# An antibody Fv at the surface of a Lentilactobacillus lipoyl-binding domain

The starting design is an antibody Fv that lies across the strands of a lipoyl-binding domain-containing protein from Lentilactobacillus, with both VH and VL reaching the neighbouring loops and helices.

Target sequence: MDKNYYWTEEDKSGVVTIGLTDEGRNELGNITFVSLPKVNDQLTTSDTLLNVEADKAVSDIESPVAGTVVAVNKQAEDNPALLNESAKDKSWIAKIQK

Starting design: VH: QVQLVQSGAEVKKPGSSVKVSCKASGYTFTDSRISWVRQAPGQGLEYLGYIYPRNDYTNYNDKFKGRVTITADKSTSTAYMELSSLRSEDTAVYYCARSNARRAEGAFQVWGQGTMVTVSS VL: DVVMTQSPLSLPVTLGQPASISCRSSQSLHLSGIPTELYWFQQRPGQSPRRLIYKVSNRSSGVPDRFSGSGSGTDFTLKISRVEAEDVGVYYCMQKLALPLTFGQGTKLEIK

Predicted complex (target, then binder):
């Protein structure tokens, strides 16, 4: 688990929103394919959050937090270019309940 | 008991096509990529391509571009690999494999049993 | 394409002795913050490949602890601490960093 790869924002209910940092996007390159977890998946920090194909990498990238997936950015599976954006409201990946 | 069960052996003539099936069970078919890998007799392993059944996204090894087509049927949880314009050097065992997974075990843990395709005149 | 080069290609071993197989990639498999996508497979005669090691050093379920993987960057190693008769077969490394996925040429392990 590498903190420089993901940003996380936790609300008062313990729901963590996760996305890629500029550094994480730079390491992957331009993302052209993504597969996200399902709502209600139970993840550990050794489980995959993001399957990605990008210019620099094809990888199964582990979750930075453990918990239950409560939301995913489903639009990103149809339009992976959203994950290349810096704006967090476009480029977020998933929300996990701790 | 995650399984990938492939169709039976095929004997084909040069210039024809073959379509190999790979039926998945024991997991949600749309959650994982299915990759195709072949092995000529006495030789190593060679990647052909993959499909992601959720949205039919495919990737092909450029070596086979134009000759390989990978498809999926979500209603039967079955992936297919079709290789056209067969040559004698396409004689090989063709494998499907689940090539990514959400759980800690990771990719390429589950393989089909292989399908022998023999191309002879 | 990333070329994966295995050494040795043929590995005769006395039962109970250690074995070591090298795998070198033509480019580094390292990316900061991303687990290195280097895999080891065993193929016993007449069988499908069996994954032994994922992401450099993680043993698959049911793989004996006499198998271990290590390495980084361009250089990776599979070790068998004590070879058993059931270990006969061909061993392949594979990189999953870049498409197309590529395998080493294979190392045939035999009991001498």

Numbering is sequential along each chain. Binder residues are labelled VH or VL, and unlabelled residues belong to the target. CDR-H2 covers Phe33 and Glu53, CDR-H3 reaches Asp47 and Asn51, CDR-L1 meets Tyr5 and Leu28, and CDR-L3 runs alongside Val58. All structures and binding effects here are computed, and none is measured. Each trial mutates the best design so far, called the parent sequence.

## The CDR-L1 patch and the polar contacts of VH

Trial 1 introduces VL I34W, replacing an isoleucine that rests against Tyr5 and Leu28. The mutant is predicted to roughly match the parent sequence, which is retained. Tryptophan keeps both contacts and adds Leu20, Gly24, Glu27 and Ile61, while VH Arg33 leaves Phe33. The patch appears to accommodate bulk without rewarding it.

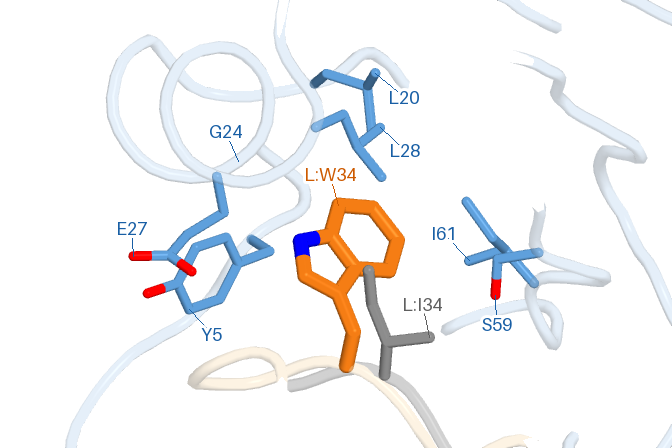
VL I34W, with the old side chain in gray, the new one in orange, and target residues including Tyr5, Leu28 and Ile61 in blue. These views use one predicted model apiece and draw its polar contacts as dashes; the text goes by what most predictions agree on, which may be fewer bonds.

Trial 2 combines VH D31R, Y57F and R103Q. The original aspartate pairs with Lys38, the tyrosine touches Phe33 and hydrogen-bonds to Glu53, and the arginine engages Asp47 and the Gln42 backbone. With these mutations, affinity is expected to decrease, and they are discarded. No reliable pose emerges, but lost salt bridges and the missing hydroxyl are all plausible costs.

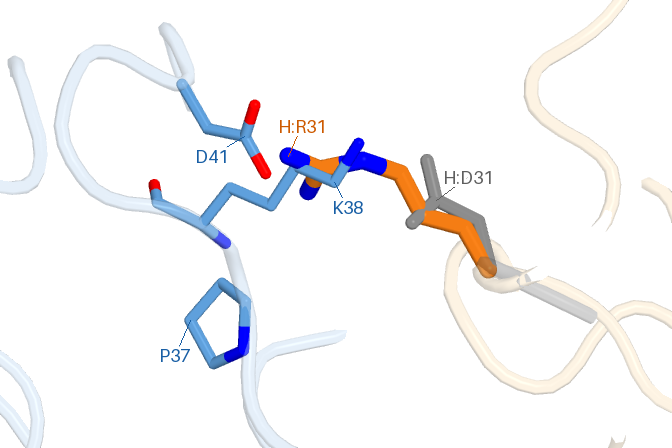
VH D31R, overlaid on the parent pose near target Pro37, Lys38 and Asp41.

In trial 3, VH D31N neutralises the aspartate paired with Lys38. This yields a binder predicted to grip about as firmly as the parent sequence, which stays in place. Asparagine only grazes Lys38, suggesting that the salt bridge contributes little.

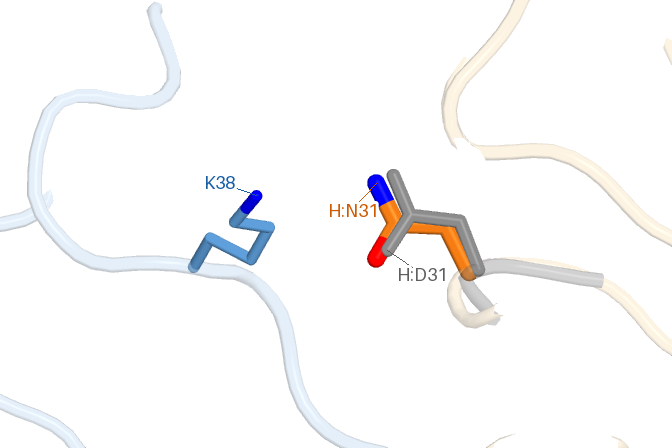
VH D31N beside target Lys38.

Trial 4 joins VH N100F, at a hydrogen-bond partner of Asn51, with VL L31D and G33E, where leucine contacts Ala57 and glycine brushes Asp2. Predicted binding suffers severely, and the set is dropped. The pose is uncertain, although new carboxylates near Asp2 and Glu27 could be repelled, and phenylalanine cannot supply the asparagine's side-chain hydrogen bond.

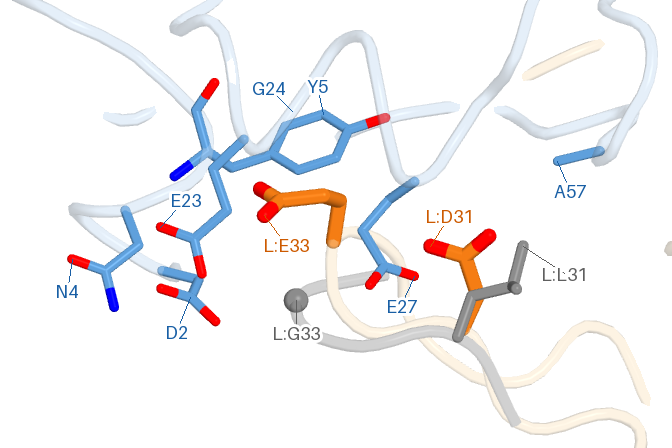
VL G33E and L31D, overlaid on the parent pose near target Asp2, Glu27 and Ala57.

Trial 5 makes VH Y57L alone, at the tyrosine contacting Phe33 and Glu53. Computed affinity is compromised, so tyrosine stays. The variant cannot be placed with confidence, but leucine offers neither a ring for Phe33 nor a donor for Glu53, and either omission may matter.

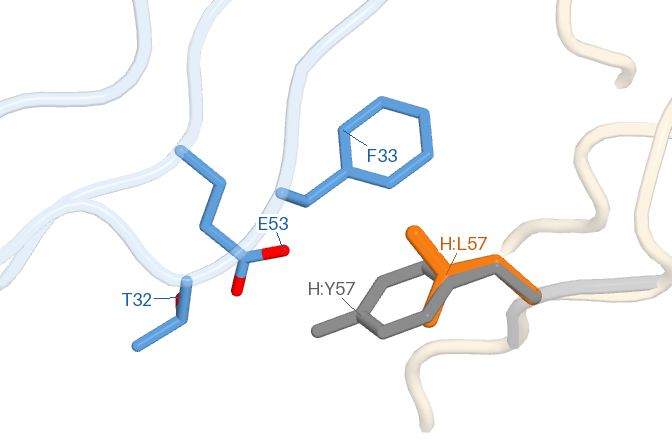
VH Y57L, overlaid on the parent pose beside target Thr32, Phe33 and Glu53.

Trial 6 pairs VH R102Y with VL I34V. The arginine lies against Pro37 and bonds to the backbones of Leu36 and Thr48, while the isoleucine touches Tyr5 and Leu28. The prediction is a loss of affinity, and neither mutation is kept. Removing the guanidinium's hydrogen-bond donors may be responsible, although the pose is unresolved and the valine could contribute.

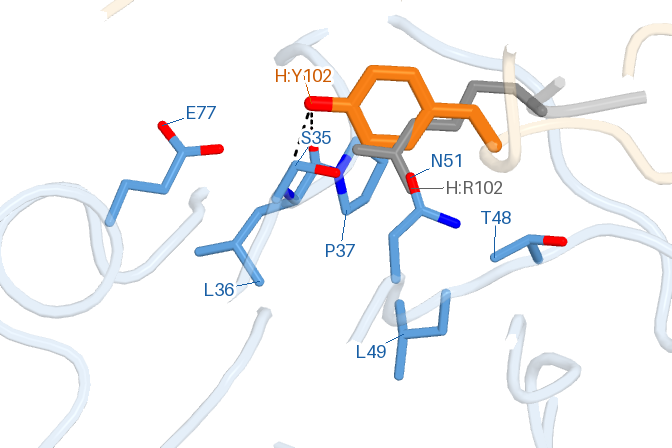
VH R102Y near target Leu36, Pro37 and Thr48.

## The VL loops beside Val58 and Tyr5

Trial 7 introduces VL L97H, where leucine rests on Ala57 and shares a main-chain hydrogen bond with Val58. The mutant is predicted to outbind the parent sequence and replaces it. Histidine only skims Lys56, Ala57 and Val58, while VL Glu37 gains packing against Ser59 and VH Tyr57 loses packing against Glu53. These contacts do not readily explain the gain.

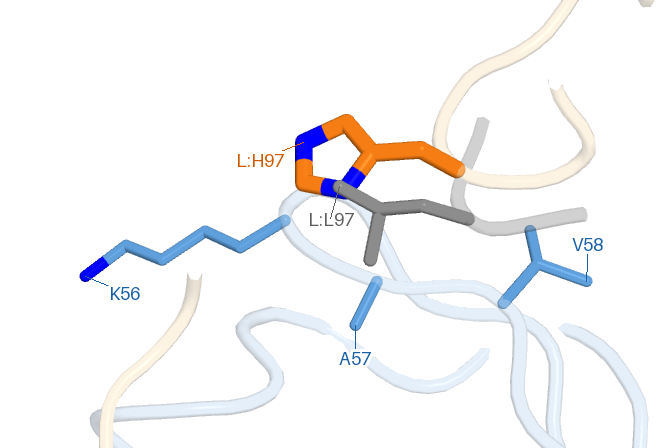
VL L97H alongside target Lys56, Ala57 and Val58.

In trial 8, VL G33I replaces a glycine whose backbone now bonds to that of Asp2. With this mutation, affinity is expected to increase, and it is carried forward. Isoleucine lies against Asn4 and Tyr5, and both its backbone and VL Ser32 hydrogen-bond to Glu27. The branched side chain probably buries surface that glycine leaves open, and may also steady the loop.

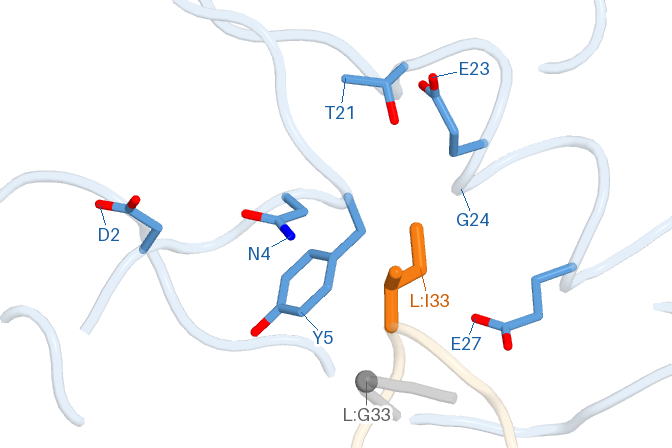
VL G33I among target Asp2, Asn4, Tyr5 and Glu27.

## The surfaces around Phe33 and Asp47

Trial 9 combines VH Y52N, Y57H and A104P. Both tyrosines touch Phe33, the first also meeting Ser35 and the second bonding to Glu53, while the alanine backbone bonds to Asp47. The resulting binder is predicted to grip far less firmly and is set aside. Its pose shifts: asparagine remains on Phe33, histidine sits against Thr32, proline has no stable partner, and VH Arg102 loses bonds to Thr48 and Asn51. Reduced aromatic cover over Phe33 may unsettle the wider interface.

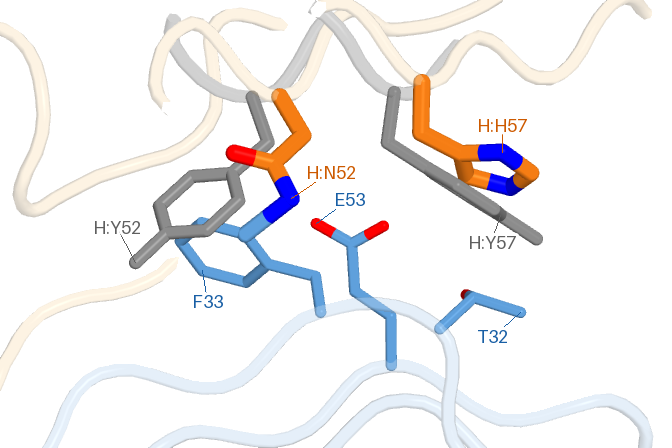
VH Y52N and Y57H near target Thr32, Phe33 and Glu53, with the parent overlaid on the new pose.

Trial 10 couples VH A104P, at the alanine bonded to Asp47, with VL I34A, at the isoleucine on Tyr5 and Leu28. Modelled binding improves, and both enter the parent sequence. Proline now meets Ser46, the new alanine makes only glancing contacts, VL Ile33 reaches Gly24, and VH Arg102 gains a salt bridge to Asp41. Proline may stiffen CDR-H3 while alanine lets its neighbour settle, but their contributions cannot be separated.

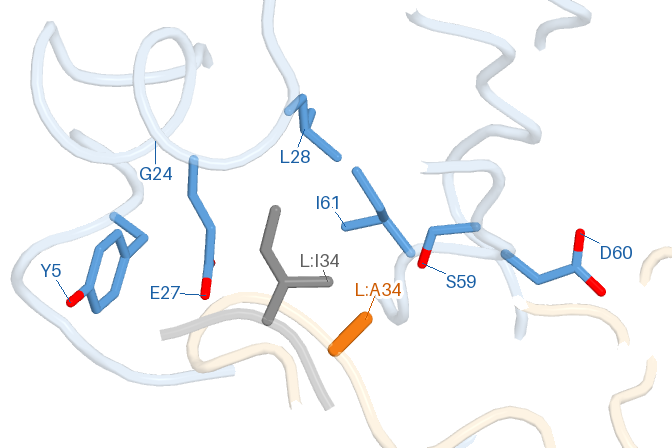
VL I34A with target Tyr5, Leu28, Ser59, Asp60 and Ile61.

Trial 11 isolates VH Y57H, at the tyrosine that touches Phe33 and bonds to Glu53. Computed affinity is improved, and histidine is adopted. It preserves both interactions and also packs against Glu53, so a compact polar ring seems to fit well. By inference, VH Y52N becomes the leading suspect in trial 9, although the backgrounds differ.

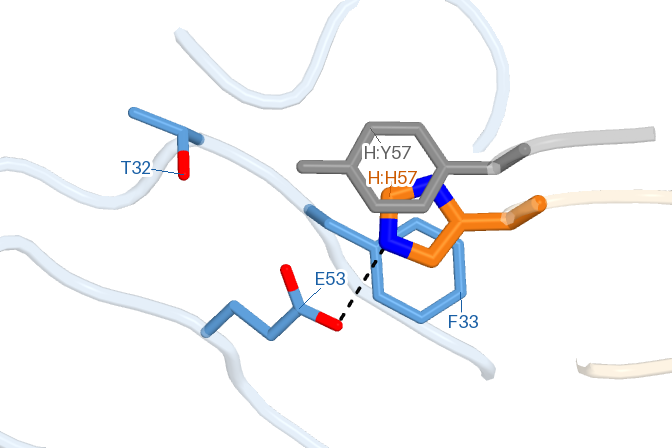
VH Y57H beside target Thr32, Phe33 and Glu53.

Trial 12 makes VH R54N, N55W and R103K. Beforehand, VH Arg54 engages Glu77 and the Leu36 backbone, VH Asn55 touches Phe33, and VH Arg103 pairs with Asp47. The predicted outcome is a gain of affinity, and all three are kept. The new asparagine has no persistent contact, lysine maintains the salt bridge, and tryptophan spreads over Phe33, Ser35 and Glu77, hydrogen-bonding to the last. The indole's broad face and NH donor offer a plausible explanation, though this mutation is not tested alone.

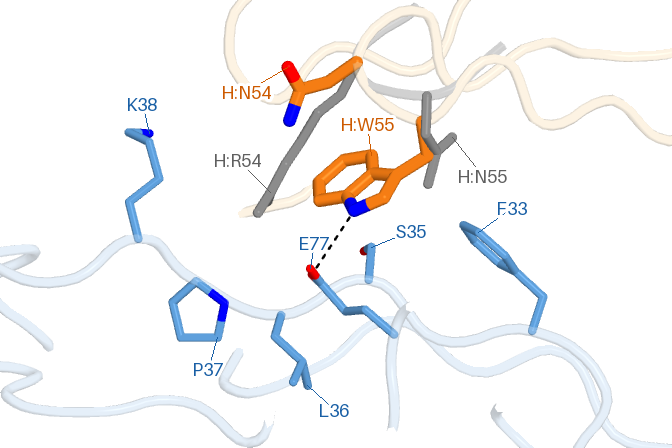
VH N55W and R54N near target Phe33, Ser35, Leu36 and Glu77.

## The Asn51 strand and the Glu27 helix

Trial 13 combines the reversion VH N54R with VH A101L and VL L31I. The asparagine lacks a steady partner, the alanine backbone bonds to Asn51, and the VL leucine touches Glu27 and Ala57. This binder is predicted to outbind the parent sequence and succeeds it. Arginine regains the Leu36 backbone and lies against Lys38, despite the nearby positive charge of Lys74. VH Leu101 adds packing against Asn51, and VL Ile31 contacts Glu27 and Leu28. Together these may outweigh the hydrogen bonds to Glu27 lost elsewhere in CDR-L1.

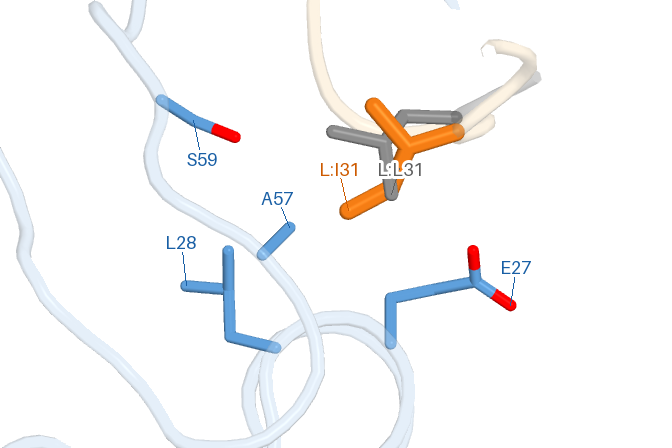
VL L31I among target Glu27, Leu28, Ala57 and Ser59.

Trial 14 introduces VL S32D, where serine touches Tyr5 and bonds through its backbone to Glu27. Affinity is expected to stay about level, and the parent sequence is unchanged. Aspartate keeps these contacts and adds a hydrogen bond to Tyr5, but repulsion from nearby Asp2 may cancel the benefit.

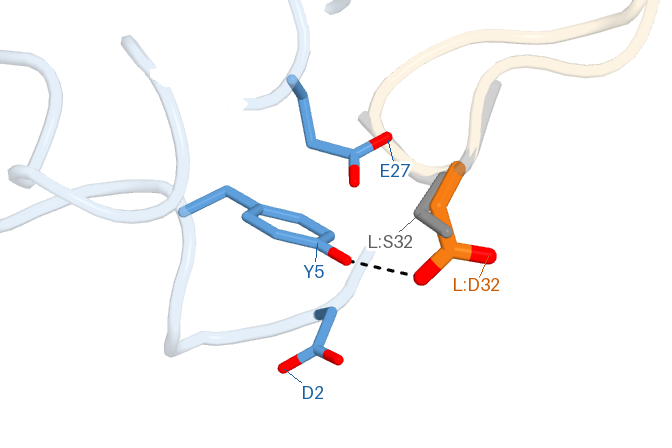
VL S32D with target Asp2, Tyr5 and Glu27.

Trial 15 applies VH R54W, H57M and L101Q to the arginine at Leu36 and Lys38, the histidine at Phe33 and Glu53, and the leucine at Asn51. This yields a binder predicted to grip much less firmly, and it is not adopted. Glutamine gains a bond to Ser35, but tryptophan retains only Lys38, methionine only Phe33, and VH Trp55 comes away from Phe33. Losing the Glu53 hydrogen bond is a likely contributor, consistent with trial 5.

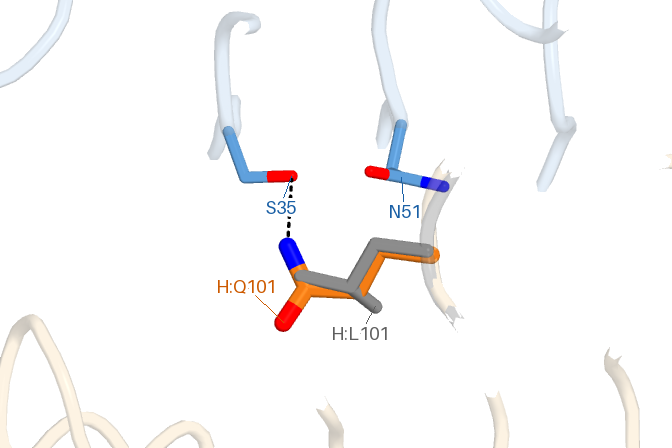
VH L101Q beside target Ser35 and Asn51.

## The interface as a whole

The best design is that of trial 13, which has a confidently modelled interface and is predicted to bind far better than the start. It carries VH N55W, Y57H, A101L, R103K and A104P, together with VL L31I, G33I, I34A and L97H.

Final design: VH: QVQLVQSGAEVKKPGSSVKVSCKASGYTFTDSRISWVRQAPGQGLEYLGYIYPRWDHTNYNDKFKGRVTITADKSTSTAYMELSSLRSEDTAVYYCARSNLRKPEGAFQVWGQGTMVTVSS VL: DVVMTQSPLSLPVTLGQPASISCRSSQSLHISIAPTELYWFQQRPGQSPRRLIYKVSNRSSGVPDRFSGSGSGTDFTLKISRVEAEDVGVYYCMQKHALPLTFGQGTKLEIK

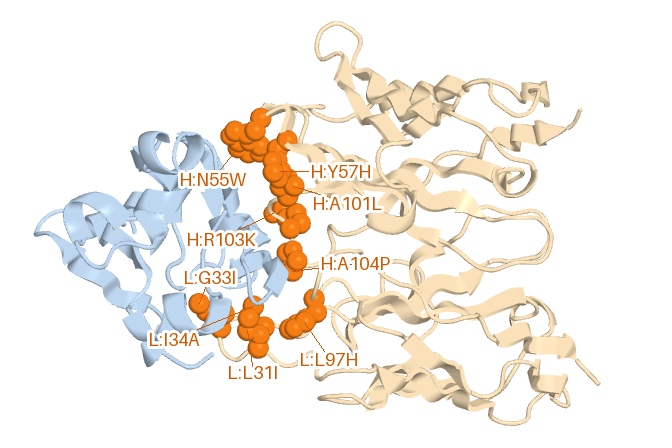
The final complex, with the target in pale blue, the binder in pale orange, and side chains that differ from the start as orange spheres.

The predictions favor an aromatic cluster over Phe33, formed by VH Tyr52, VH Trp55 and VH His57, with the latter two hydrogen-bonding to Glu77 and Glu53, respectively. In CDR-H3, on evidence from combined mutations, they favor VH Leu101 against Asn51, the hydrogen-bond donors of VH Arg102, a positive charge at VH position 103 for Asp47, and VH Pro104 beside Ser46.

Around Tyr5 and the Glu27 helix, they favor branched hydrophobic side chains at VL position 33 and, less certainly, VL position 31, whereas extra bulk at VL position 34 brings no clear benefit. Histidine is preferred to leucine at VL position 97, for unclear reasons. The predictions argue against adding several acidic residues to CDR-L1, reducing the aromatic cover of Phe33, or giving VH position 57 a side chain that cannot hydrogen-bond to Glu53.